Client: How does a minibinder grip a surface where oily and aromatic side chains are interspersed with serines, threonines and glutamines?

Consultant: It has to cover the nonpolar patches without stranding polar groups away from water. Which proteins are involved?

Client: The target is a Rap1a immunity protein domain-containing protein: MITIKALSLNVFVLALANCPHLSLADGFTSADVLEWAEDSQDSFFQTSVTMIGVVATQTGAHGHIAACIDDWYWEGNTANPEHNDTIRAAMQRFPDLYPQAIVLAVVEKQCGKFSGS

The starting binder has 68 residues: MEIYPISEVILRLQDEILKLYEEDPKGSVDFDWIDNKLIVTFTTKKGVKILIFEIIPIDDEHLSLEQL

Predicted structure:
């Protein structure tokens, strides 16, 4: 991190270079999420997965990811607990990573990547 | 208005959602999408917090993102 230009440059470096990256220990980590009550963990996972699906729907090229999330993550109108357990296990394995990066990685492994690179 | 790859928009939005849960992990989130605006409603016993983002498709791999 060579320069701290006011306010948003760290976010650009995270986004452009190598996000998610194992060296990102600044801020709220997956270990911190795991300290919440399990129902709070599950709520965050569901909210995060749902938001990915909402964003995917906004692009013409990635509607298949939204459809995959609907088929994979939900059992009827409730989140499949097996998939929340998968996300939790990934956070347990990589407690120093950003929790949002782990959720996105799990979804992309299952449903396909948003970027072509 | 700033233009990002889709995955970056997701990570930025996720970070804002995480900040809400950090304040109160027992809160609940509701999403609404109206006219290119994502409306995030965070409800706790202490009250309601609302975040609004304008998200506009630029091309197959990029979105613009602005918090209103």

Consultant: All structures and outcomes here are computed, not measured. Each mutant is built on and compared with the template, the best design so far.

Client: What's the binding verdict on I6R+P25S?

Consultant: Indifferent: no real predicted change. Binder Ile6, in the first helix, rests against target Thr59 and Phe114. Arginine keeps Phe114 and hydrogen-bonds to target Thr59 and Gly60, while serine preserves the loop contacts of binder Pro25. Losses elsewhere, including binder Trp33 leaving target Val54, may offset the new bonds.

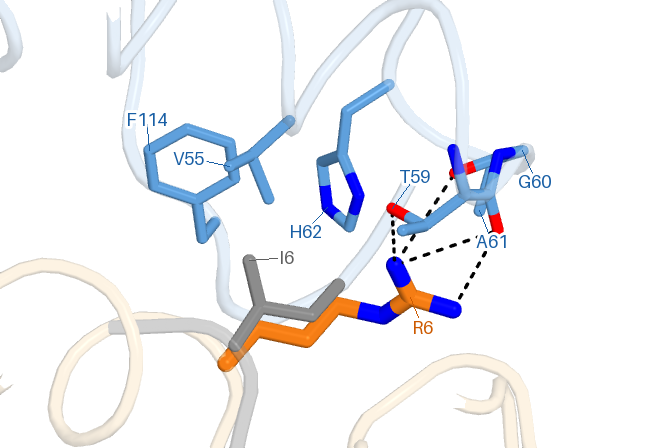
I6R beside target Thr59, Gly60 and Phe114, with the old side chain gray, the new one orange and target residues blue. These views use one predicted model apiece and draw its polar contacts as dashes; only those that persist from model to model count as bonds in the text.

Client: In the model, does Q14W+W33L+D60H tighten or loosen the complex?

Consultant: It loosens it. Tryptophan at binder position 14 reaches target Phe44 and Thr47 but forfeits glutamine's hydrogen bonds to Ser48. Leucine at strand position 33 loses target Val54 and the bond to Gln58, and histidine in the loop only grazes target Ala61. Lost polar pairing may matter, but no edit is isolated.

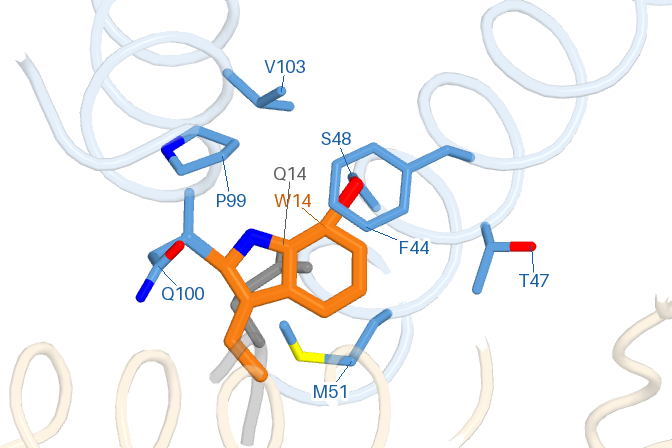
Q14W among target Phe44, Ser48, Met51 and Gln100.

Client: Is E8L predicted to improve on the template?

Consultant: No, it is roughly equal. Binder Glu8 only brushes target Val11, and leucine finds no lasting partner, so this helix position seems peripheral.

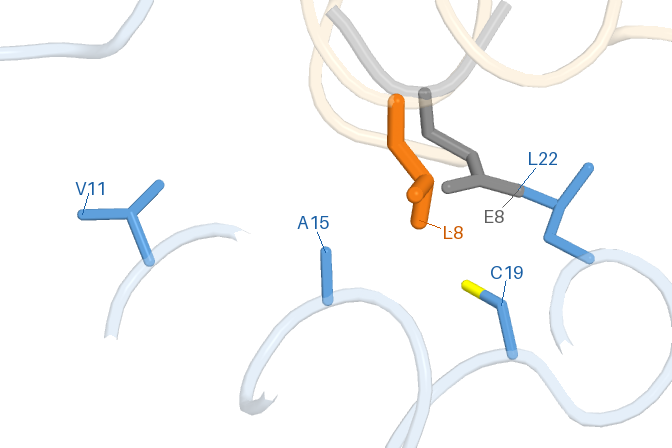
E8L with target Val11, Ala15 and Leu22.

Client: What's the verdict on E22D+E61D?

Consultant: Indifferent: predicted binding hardly moves. Both edits shorten an acid and keep its charge. Binder residue 22 still lies against target Phe28, and loop residue 61 stays at the fringe.

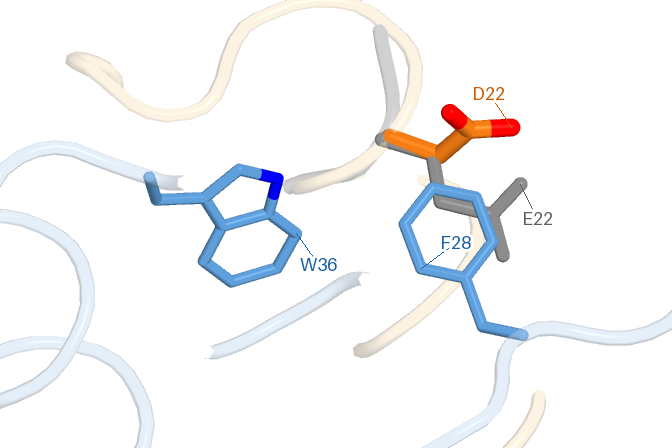
E22D near target Phe28 and Trp36.

Client: Does P25H tighten or loosen the modelled complex?

Consultant: Neither. Like binder Pro25, histidine leans on target Trp36 and bonds through its backbone to Ser40. It adds a hydrogen bond to Trp36, but binder Gln14 loses one to target Ser48's backbone, perhaps an even trade.

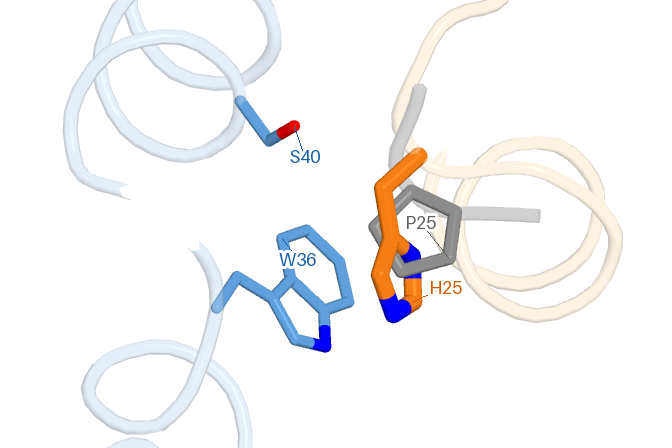
P25H beside target Trp36 and Ser40.

Client: Is F31M expected to be an improvement?

Consultant: No, about level. Binder Phe31, on the second strand, covers target Thr47, Thr50 and Met51. Methionine reaches the same residues, suggesting that a flexible nonpolar chain can stand in for the ring.

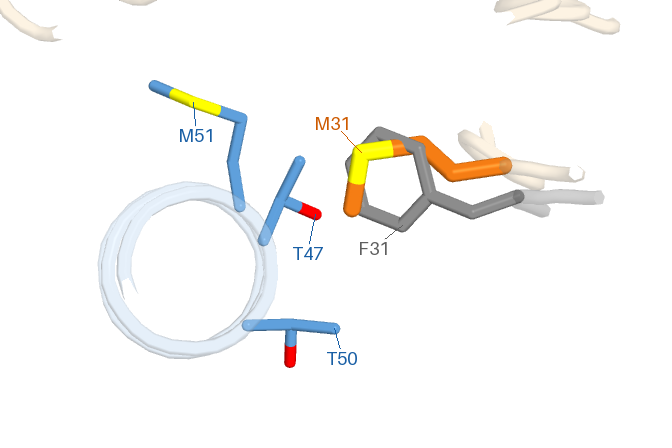
F31M facing target Thr47, Thr50 and Met51.

Client: And the verdict on D15E?

Consultant: Indifferent, by prediction. Binder Asp15 hydrogen-bonds to target Gln100, which the longer glutamate scarcely meets. That bond looks dispensable, possibly because water competes for it.

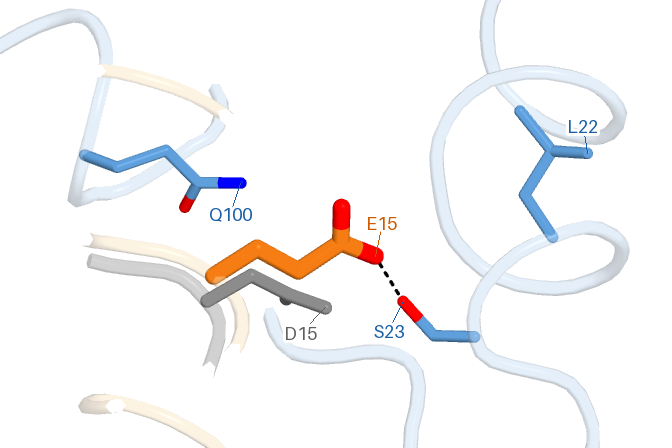
D15E near target Leu22 and Gln100.

Client: Does L18W+F31I tighten or loosen things?

Consultant: It loosens the modelled complex. Binder Leu18 nestles among target Phe28, Trp36, Phe44 and Pro99. Tryptophan bonds to target Gln100 but gives up Trp36 and Pro99, while isoleucine at 31 loses target Thr47. Both remain hydrophobic, so shape is the likely problem, at either position or both.

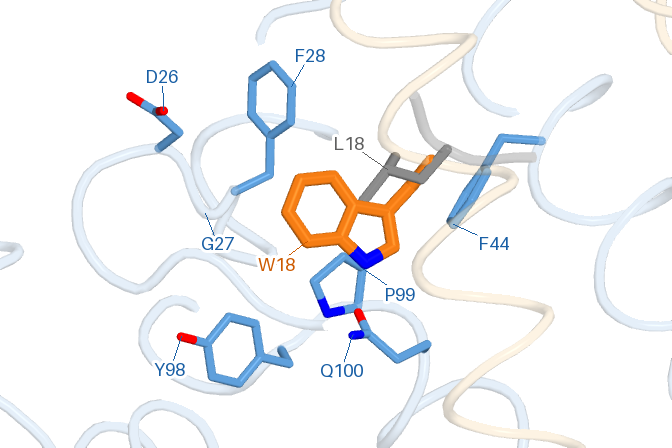
L18W among target Phe28, Phe44, Pro99 and Gln100.

Client: Is Y4L+R12F+D15R predicted to beat the template?

Consultant: No, roughly equal, so the starting design remains the template. Binder positions 4 and 12 make no sustained target contact before or after. Arginine at 15 drops the bond to target Gln100, again without apparent cost.

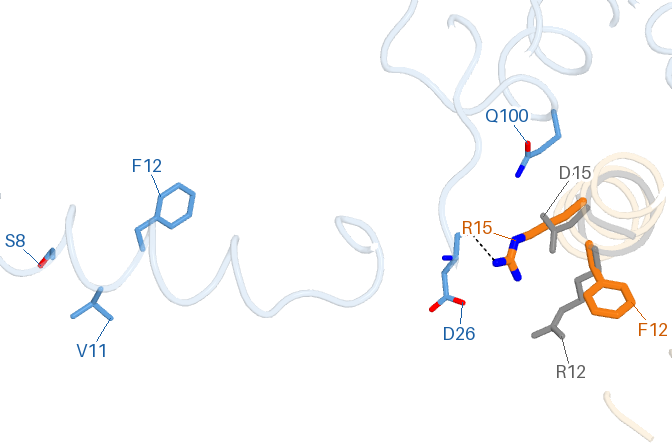
D15R and R12F with target Val11, Phe12, Asp26 and Gln100.

Client: What's the verdict on D15A+I17Y+E22R?

Consultant: Favorable: stronger predicted binding, and this becomes the template. Binder Tyr17 keeps isoleucine's contacts with target Phe44, Thr47 and Met51 and adds a hydrogen bond to Ser48. Binder Arg22 still meets target Phe28 and forms a salt bridge with Asp26, which neither acid could offer. Alanine surrenders the bond to target Gln100. The new polar pairs plausibly explain the gain, though their shares can't be separated.

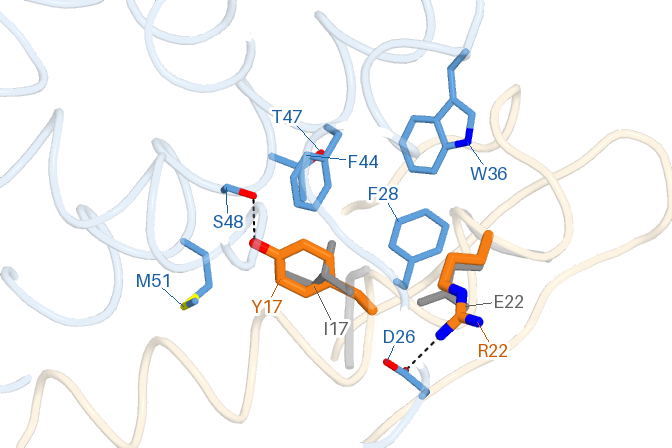
I17Y and E22R with target Asp26, Phe28, Phe44 and Ser48.

Client: Does L13I tighten or loosen the modelled complex?

Consultant: It tightens it, and the edit is carried forward. Either side chain touches target Met51, so the direct contact doesn't explain the gain. Neighboring binder Gln14 picks up a hydrogen bond to target Ser48, hinting that the helix sits a little differently.

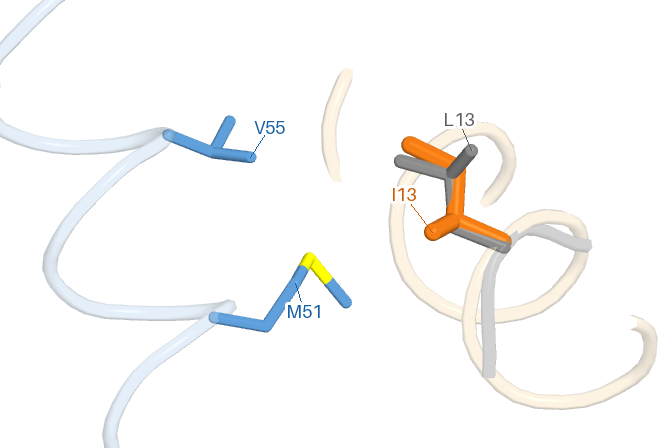
L13I beside target Met51 and Val55.

Client: Is F31N a predicted improvement?

Consultant: No, a large step backward. Asparagine only skims target Thr47, Thr50 and Met51, where binder Phe31 sits snugly. A short polar amide probably cannot cover the threonine methyl groups and the methionine.

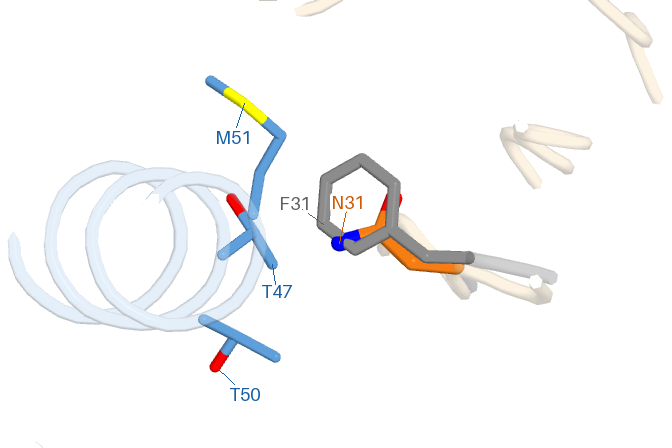
F31N opposite target Thr47, Thr50 and Met51.

Client: What's the verdict on R22P+W33F?

Consultant: Unfavorable: much weaker predicted binding. Proline removes the salt bridge to target Asp26 and may distort the helix, since adjacent binder Tyr21 loses its bonds to target Ser43. Phenylalanine at 33 keeps target Gln58 but no longer reaches Val54. Either edit could contribute.

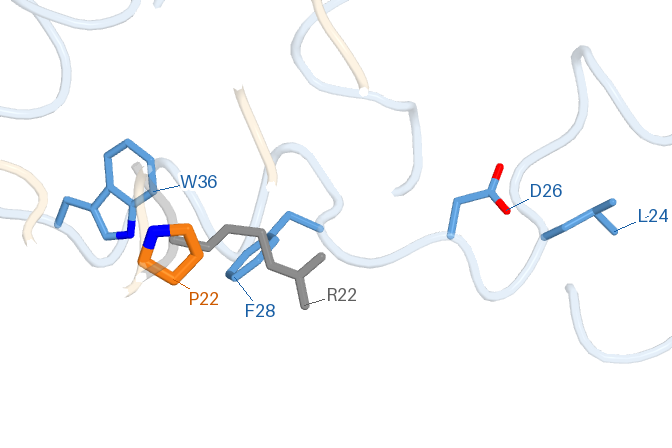
R22P near target Asp26, Phe28 and Trp36.

Client: In the model, does Q14N+S64A tighten or loosen the complex?

Consultant: It tightens it, and both edits join the template. Binder Asn14 keeps the bond to target Ser48 and the contact with Gln100, while trading Met51 for Phe44. Binder position 64 has no stable target contact either way, so a better fit of the shorter amide is plausible, though not isolated.

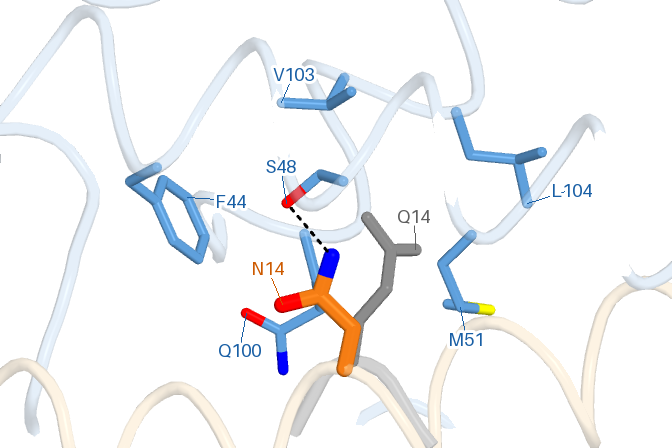
Q14N among target Phe44, Ser48, Met51 and Gln100.

Client: Is L18S+E61D expected to improve on that template?

Consultant: No, a step backward. Serine at binder position 18 retains target Phe28 but loses Trp36, Phe44 and Pro99, presumably leaving that hydrophobic hollow underfilled. E61D stays at the margin and also appears in an earlier neutral mutant, making serine the likelier cause.

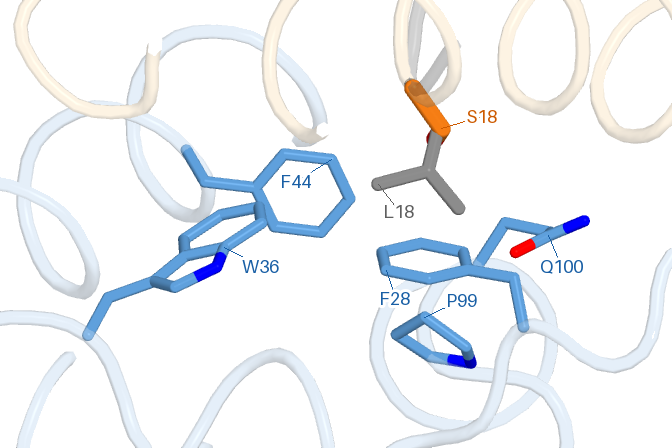
L18S among target Phe28, Trp36, Phe44 and Pro99.

Client: What's the verdict on F31R?

Consultant: Unfavorable: weaker predicted binding. Arginine hydrogen-bonds to target Thr50 but abandons Thr47 and Met51, and binder Asn14's contacts rearrange. The new bond apparently doesn't repay the lost nonpolar cover.

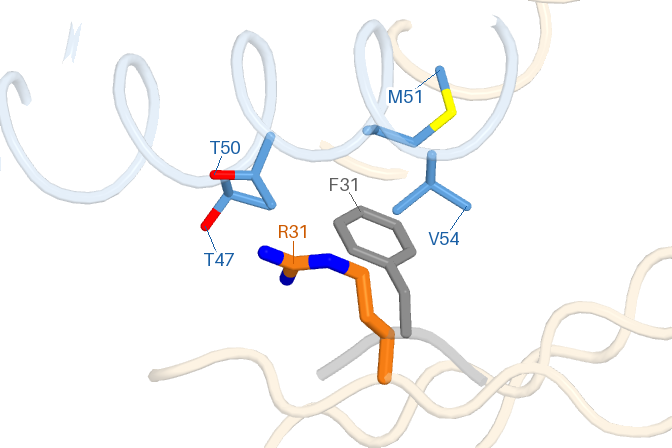
F31R with target Thr47, Thr50, Met51 and Val54.

Client: Which design comes out best overall?

Consultant: The one carrying L13I+Q14N+D15A+I17Y+E22R+S64A. It is predicted to bind far better than the start, with a confidently modelled interface: MEIYPISEVILRINAEYLKLYREDPKGSVDFDWIDNKLIVTFTTKKGVKILIFEIIPIDDEHLALEQL

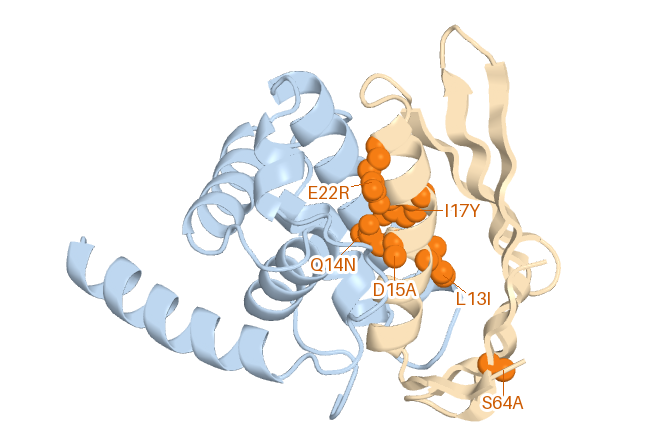
The whole final complex, with the target pale blue, the binder pale orange and side chains that differ from the start as orange spheres.

Client: So what does this target want from a binder?

Consultant: The predictions favor a helix combining nonpolar bulk with well-placed polar tips. Binder Ile10, Leu11 and Ile13 cover the patch around target Met51 and Leu104, while binder Leu18 fits the aromatic hollow. Binder Asn14 and Tyr17 pair with target Ser48, binder Tyr21 with target Ser43 and Thr47, and the binder's positive Arg22 with target Asp26. On the binder's second strand, they favor phenylalanine or methionine at 31 and keeping Trp33. Binder positions 4, 8, 12 and 15 appear tolerant.

They argue against polar or charged residues at 31. Less certainly, since those edits come in combinations, they also disfavor tryptophan at 14, a much larger or smaller residue at 18, proline at 22 and a smaller side chain at 33. Extra hydrogen bonds look most useful when the surrounding packing is preserved.